Designing a minibinder against an Oxalobacteraceae thioesterase

The target was a thioesterase superfamily protein from Oxalobacteraceae, possibly a single domain of it.

Target sequence: MKFTLPIQIRFAHCDPAGIVFYPRYFEFFNTVIEDWCEHGLGSSFREMHMQLGYGLPTAHVECSFLKPSELGEILQAQLSLTKVGNTSLHVEIALLGPDAVQRVLAKMVLVLMDMKTRKAISLPVSLRQKMMPYLKEVLGTEL

Starting binder sequence: MKMDIRLEKLSEDEFKLTIDFYYDFDGDDYYQSAKFYFSKSMLSEEFIKDLVKAFKEFFKEFFQ

Computed backbone of the complex, before any changes:
């Protein structure tokens, strides 16, 4: 399944021509990931960071800027996982326009990390189990 | 701390900007990277500067 989130394009997101300023998409990606953790996994960033001392820093990002988006549009963010590793997860975030055409596609690698020691930690079993519904059947599992 | 930036032309209308970032924390080496794909019409000096700046801010959280 996919985690979905509507993103309203507001004036503060845009350049003077009313087009989304491309760096603002990173802010959108972070919002989608944080909301997914809280509402999809039951593990808010507040709980993770402030109570447990864990974080999900980004190790890699690939971002394709396919079509521009304009002030006043509502983009549908769709988050899925392409891989759940021992300490990492591979996330795909598509931002879709009202026409269902991909405007931006991001592929990210996040690492679960103890923020005090800065060392990667294994995904807890309970968290991994909650991630499984979001795993796309892209590699071998469909066969 | 080291940042490598590379712009590549993939085809007549497709470009790739790669940013690699290497840093050390408490004796361990860390690596972060970004790849951006965009059309020729998006290519400008300002666009590239904005992406590099955004990358630096996006990964700023690793630096205390």
């Amino acid at each position: 399944m996919k985690f979905t989130l509507p993103i309203q394009i507001r004036f503060a997101h845009c350049d003077p021509a009313g087009i989304v300023f491309y760096p603002r998409y990173f802010e959108f990606f972070n919002t989608v990931i944080e909301d997914w953790c809280e509402h999809g996994l039951g593990s808010s960033f507040r709980e993770m960071h402030m109570q447990l001392g864990y974080g999900l820093p980004t190790a890699h990002v690939e971002c394709s800027f396919l079509k521009p988006s304009e002030l006043g549009e509502i983009l549908q963010a769709q988050l899925s996982l392409t891989k759940v590793g021992n300490t990492s997860l591979h996330v795909e975030i598509a931002l879709l326009g009202p026409d269902a055409v991909q405007r931006v596609l991001a592929k990210m690698v996040l690492v679960l990390m103890d923020m005090k020691t800065r060392k990667a930690i294994s995904l807890p079993v309970s968290l991994r189990q909650k991630m499984m519904p979001y795993l796309k059947e892209v590699l071998g599992t469909e066969l | 701390m080291k940042m490598d930036i590379r712009l590549e032309k993939l085809s007549e209308d497709e470009f790739k900007l790669t940013i690699d970032f290497y840093y050390d924390f408490d004796g361990d080496d860390y690596y972060q990277s970004a790849k951006f794909y965009f059309s020729k019409s998006m290519l400008s000096e300002e666009f590239i500067k904005d992406l590099v700046k955004a990358f630096k801010e996006f990964f700023k959280e690793f630096f205390q």

Every structure and binding outcome here was predicted by computation, and none was measured.

The first trial made Phe36→Gln/Tyr37→Ser in the binder's third strand. Phe36 had packed against target Phe26, Cys63 and Phe65, while Tyr37 lay against target Ser64 and formed backbone hydrogen bonds with Cys63 and Phe65. The predicted hold on the target became far looser. No reliable bound arrangement emerged, plausibly because small polar side chains covered this largely hydrophobic patch poorly.

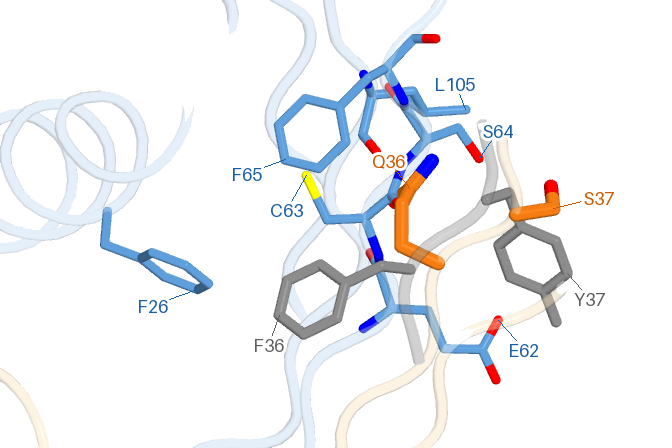
Phe36→Gln/Tyr37→Ser laid onto the earlier pose near target Phe26, Cys63, Ser64 and Phe65, with old side chains gray, new ones orange and target residues blue. These views use one predicted model apiece and draw its polar contacts as dashes; only those that persist from model to model count as bonds in the text.

The second trial, Asp50→Val/Phe62→Leu, replaced a helix residue touching target Phe21 and a loop residue touching target Pro57 and Met113. This variant was predicted to be a weaker binder than the starting design. Its placement was uncertain, so the lost charge and the lost ring were both possible causes.

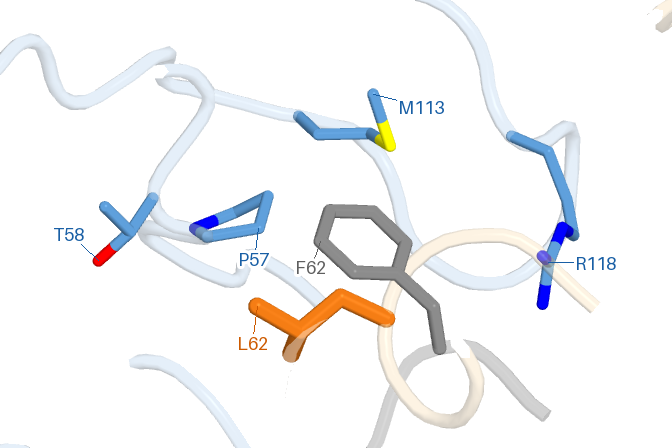
Phe62→Leu near target Pro57 and Met113.

The third trial was Tyr30→Phe/Gln32→Ser, in the third strand. Tyr30 had leaned on target Arg118 and hydrogen-bonded to its backbone, and Gln32 had bonded to the backbone of target Thr58. The modelled complex weakened. Phe30, lacking a hydroxyl, found no lasting contact, and the shorter Ser32 bonded to the target's Ala59 backbone instead. Binder Ser33 also lost its bonds to target Ala59 and His60, suggesting that this end of the strand had loosened.

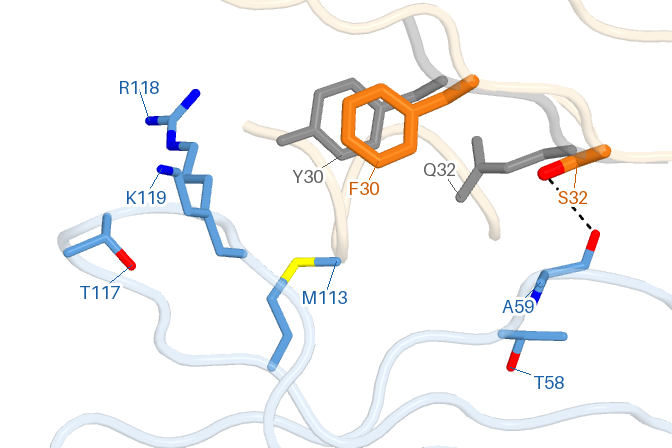
Tyr30→Phe/Gln32→Ser near target Thr58, Ala59 and Arg118.

The fourth trial introduced Met42→Leu/Leu51→Ile. Met42, in a loop, had touched target Tyr22 and Phe65, and Leu51, in the helix, had touched target Phe65. Predicted binding improved, making this the best design so far. Leu42 kept only the Tyr22 contact, and Ile51 stayed on Phe65. The contacts did not explain the gain, though the less flexible side chains may have suited these aromatic rings.

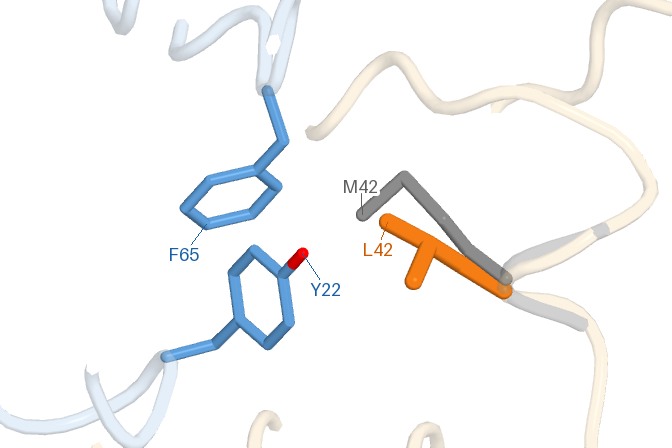
Met42→Leu beside target Tyr22 and Phe65.

The fifth trial combined Lys16→Arg/Asp28→Asn/Phe55→Tyr. Lys16, in the second strand, had no regular target partner; Asp28, in the third, formed a salt bridge with target Lys119; and helical Phe55 grazed target Phe26. The computed hold was neither tighter nor looser, and the substitutions were not kept. Arg16 and Tyr55 behaved like their predecessors, while neutral Asn28 only brushed Lys119. The salt bridge seemed dispensable, unless small packing shifts elsewhere had offset its loss.

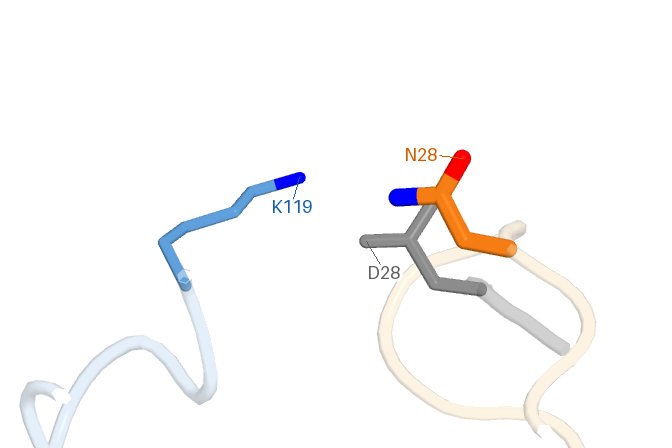
Asp28→Asn beside target Lys119.

The sixth trial made Tyr31→Lys/Gln32→Ser in the third strand, where Tyr31 skimmed target Ala59 and Gln32 bonded to the target's Thr58 backbone. The variant was predicted to bind far more weakly than the best design so far. The binder shifted, with Lys31 making a backbone hydrogen bond to target His60 and Ser32 bonding to the backbone of target Val61. Links to target Ala59, Arg118 and Lys119 disappeared, so the new bonds probably reflected a strand slipping out of position.

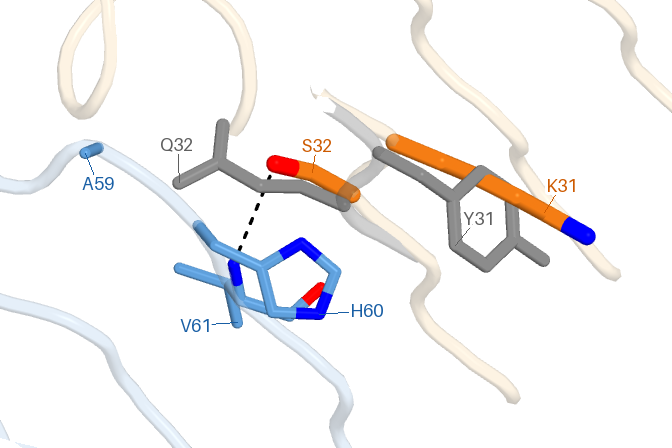
Tyr31→Lys/Gln32→Ser near target Ala59, His60 and Val61, with the old binder laid onto the new pose.

The seventh trial was Phe38→Asp/Phe58→Leu. Phe38, in the third strand, had rested on target Phe65, and Phe58, in the helix, on target Phe26 and Thr58. The predicted complex weakened greatly and had no dependable pose. A carboxylate beside a hydrophobic ring is costly to strip of water, and leucine may have filled less of the space by Phe26.

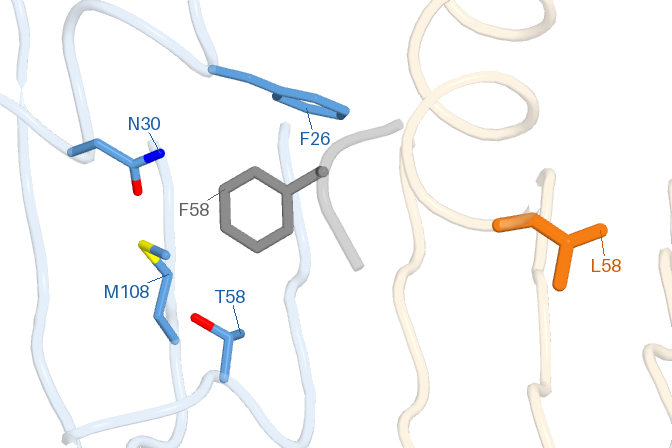
Phe58→Leu laid onto the earlier pose near target Phe26 and Thr58.

The eighth trial introduced Leu42→Ile/Ala54→Pro. Leu42 had contacted target Tyr22, and helical Ala54 had sat against target Pro23 and Phe26. Predicted binding declined sharply, and the binder could not be placed with confidence. Proline lacks the backbone amide hydrogen that a helix needs, making it the likelier culprit, although Ile42 was not tested alone.

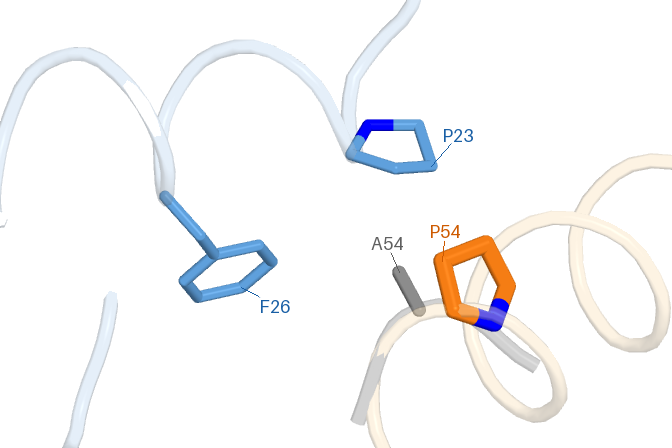
Ala54→Pro beside target Pro23 and Phe26.

The ninth trial made Lys35→Met/Phe36→Ser. Lys35 had lain against target His60 and Glu62, its backbone paired with Val61 and Cys63, while Phe36 covered target Phe26, Cys63 and Phe65. The modelled hold became looser. Met35 preserved the pairing and the Glu62 contact, but offered no positive charge to that acidic residue. Ser36 bonded to the target's Cys63 backbone, which probably could not repay the lost aromatic packing.

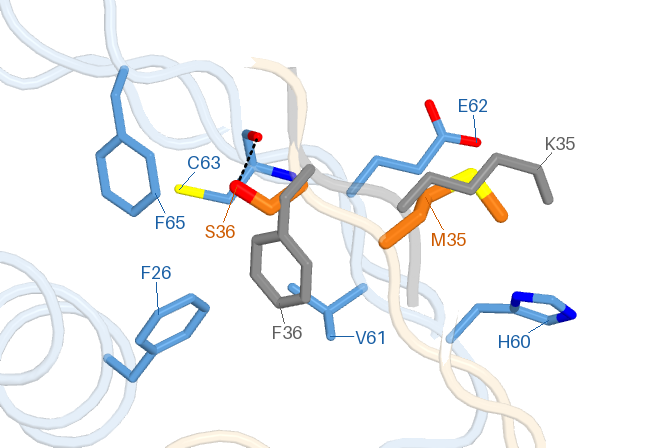
Lys35→Met/Phe36→Ser near target Phe26, Glu62, Cys63 and Phe65.

The tenth trial, Ser33→Ile/Lys35→Arg, again altered Lys35, along with Ser33, which paired with the backbone of target Ala59 and Val61 and hydrogen-bonded to His60. This variant was predicted to be a far weaker binder. No trustworthy pose was found; the bulkier side chains may have crowded target His60 and disturbed the strand pairing.

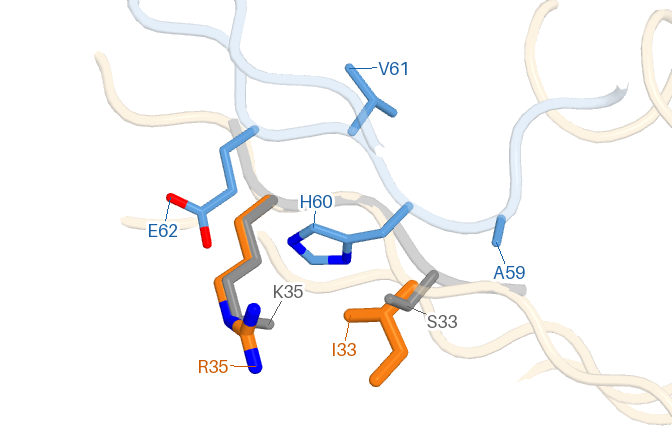
Ser33→Ile/Lys35→Arg laid onto the earlier pose near target His60 and Glu62.

The eleventh trial combined Tyr31→Met/Phe47→Tyr/Glu61→Ala. Tyr31 had only skimmed target Ala59, helical Phe47 had packed against target Tyr22 and Phe65, and Glu61, in a loop, had no persistent contact. The computed complex weakened greatly, leaving its geometry unresolved. A buried hydroxyl at position 47 might have been unfavorable, or Tyr31 might have supported the binder's own fold.

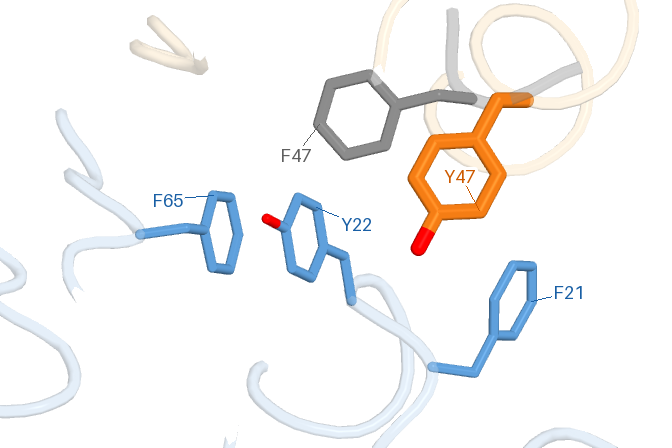
Phe47→Tyr near target Phe21, Tyr22 and Phe65.

The twelfth trial introduced Tyr30→Phe/Ser33→Thr, at the residues that hydrogen-bonded to the target's Arg118 backbone and to His60, respectively. Predicted binding declined steeply. Thr33 maintained the strand pairing and now packed against His60, while Phe30 lay on target Met113 with no bond to Arg118. Since the third trial had also removed this hydroxyl and lost ground, Phe30 was the stronger suspect.

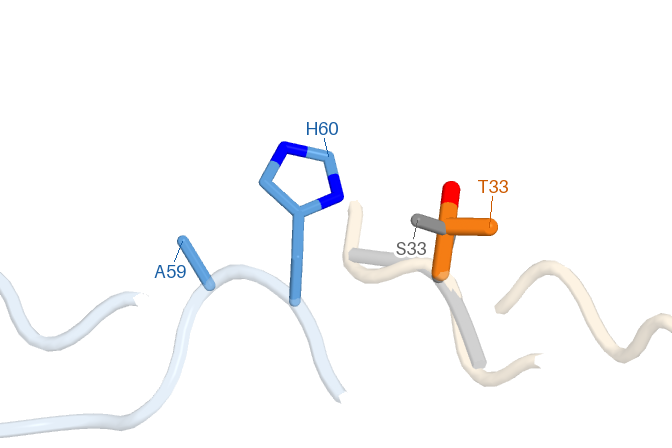
Ser33→Thr beside target Ala59 and His60.

The thirteenth trial made Phe47→Leu/Phe58→Tyr/Glu61→Asp. Phe47 had touched target Tyr22 and Phe65, Phe58 had touched target Phe26 and Thr58, and Glu61 had no steady partner. The predicted hold became much looser, with no credible pose to inspect. Losing the ring at position 47 was one plausible cause, but the three substitutions could not be separated.

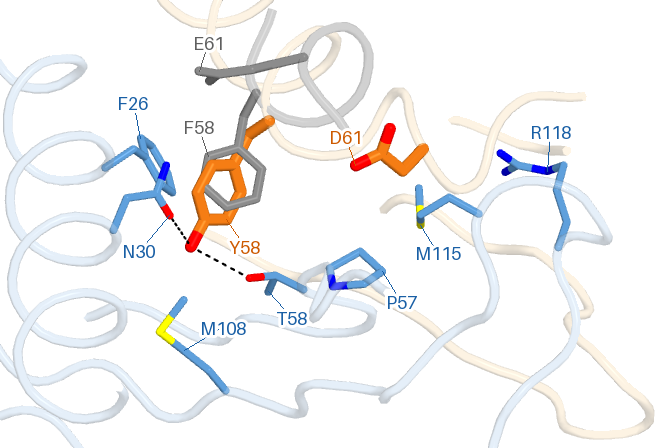
Phe58→Tyr/Glu61→Asp near target Phe26, Asn30, Thr58 and Arg118.

The fourteenth trial, Phe36→Ala/Ala54→Trp, changed two residues that shared target Phe26, with Phe36 also reaching Cys63 and Phe65, and Ala54 reaching Pro23. The variant was expected to bind more weakly than the best design so far. Ala36 retained only Phe65, while Trp54 spread over target Pro23, Phe26 and Val61. A ring supplied from the helix apparently could not replace the one removed from the strand.

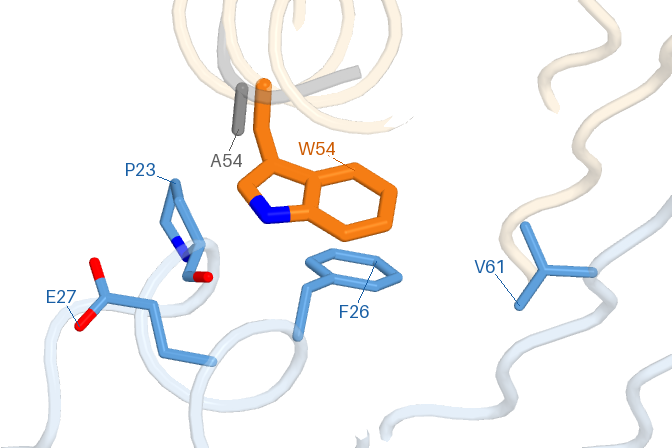
Ala54→Trp near target Pro23, Phe26 and Val61.

The fifteenth trial was Leu42→Gly/Phe58→Ile, replacing the loop residue on target Tyr22 and the helix residue on target Phe26 and Thr58. The modelled complex weakened severely, and the binder had no well-defined placement. Glycine left no side chain to meet Tyr22, and isoleucine may have been a poor substitute for a flat ring.

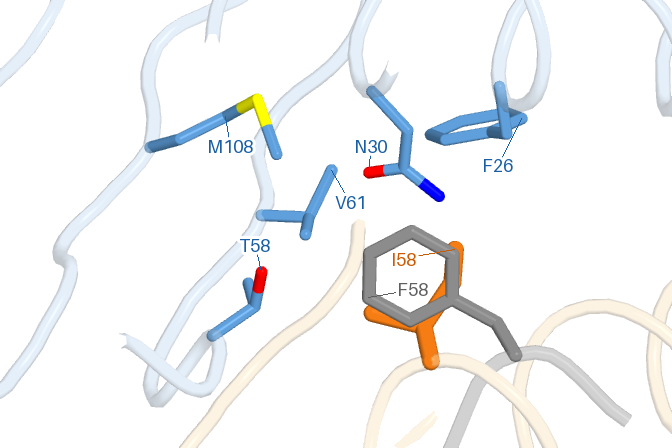
Phe58→Ile near target Phe26 and Thr58.

The sixteenth trial introduced Ser33→Thr/Ala54→Gly/Phe58→Tyr. Ser33 had bonded to target Ala59, His60 and Val61, Ala54 had touched target Pro23 and Phe26, and Phe58 had touched target Phe26 and Thr58. Predicted binding improved, and this became the best design so far. Thr33 kept the pairing and packed on His60, Gly54 only grazed its former partners, and Tyr58 lay against target Phe26 and Glu27. Binder Phe62 gained contact with target Thr58. Glycine may have made room for the tyrosine to settle, though no substitution was isolated. Thr33 and Tyr58 had each appeared in a losing variant, so their effects seemed to depend on the accompanying changes.

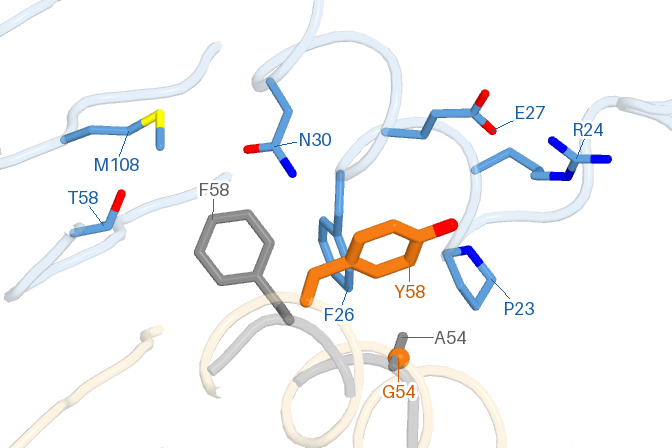
Ala54→Gly/Phe58→Tyr near target Pro23, Phe26, Glu27 and Asn30.

The seventeenth trial made Phe25→Leu/Ala34→Gly. Phe25, in the second strand, had packed on target Arg118, and Ala34, in the third, had brushed target Val61. The computed hold became tighter, and both substitutions were kept. The new residues had the same partners, but binder Asp26 gained a salt bridge with target Arg118, and binder Phe36 and Phe55 now packed on target Val61. The smaller side chains may have let their neighbors approach more closely.

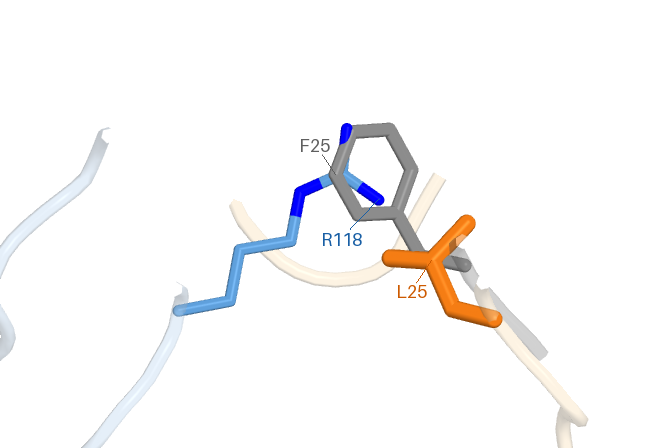
Phe25→Leu beside target Arg118.

This last variant was the best overall, predicted to bind far better than the start and with a confidently modelled interface. It carried Phe25→Leu/Ser33→Thr/Ala34→Gly/Met42→Leu/Leu51→Ile/Ala54→Gly/Phe58→Tyr.

Final binder sequence: MKMDIRLEKLSEDEFKLTIDFYYDLDGDDYYQTGKFYFSKSLLSEEFIKDIVKGFKEYFKEFFQ

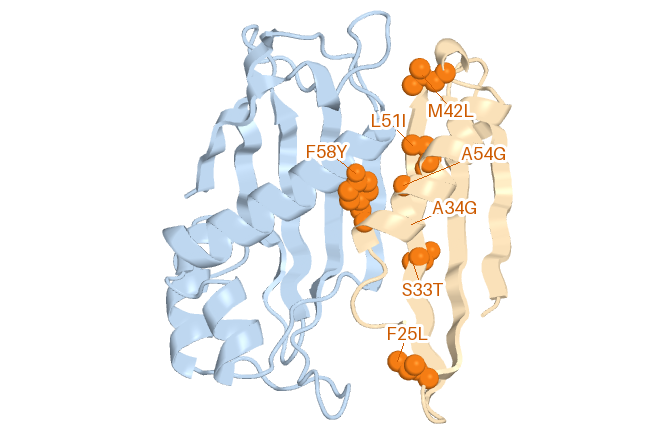
The whole final complex, with the target pale blue, the binder pale orange and side chains that differ from the start as orange spheres.

The predictions favored a binder strand that paired, through positions 33, 35 and 37, with the target backbone from Ala59 to Phe65. Serine or threonine suited position 33 beside target His60, and lysine suited position 35 beside target Glu62. Nearby, binder Tyr30 and Gln32 supplied hydrogen bonds to the backbone of target Arg118 and Thr58. Binder Asp26 and Asp28 complemented target Arg118 and Lys119, although the latter bridge appeared optional.

They also favored hydrophobic cover for target Tyr22, Phe26, Val61 and Phe65, provided by phenylalanines at binder positions 36, 47, 55 and 59, with Leu42 and Ile51. Position 58 did best with an aromatic ring against target Phe26, finally a tyrosine that also made a backbone hydrogen bond to target Asn30. Small residues at binder positions 34 and 54 accompanied the best predicted fit.

Variants fared worse in the predictions when they removed the ring at binder position 36 or the hydroxyl at 30, shortened Gln32, replaced Tyr31 or Phe47, put an aliphatic side chain at 58, or placed proline in the helix. Because substitutions always came in groups, each of these preferences remained an inference.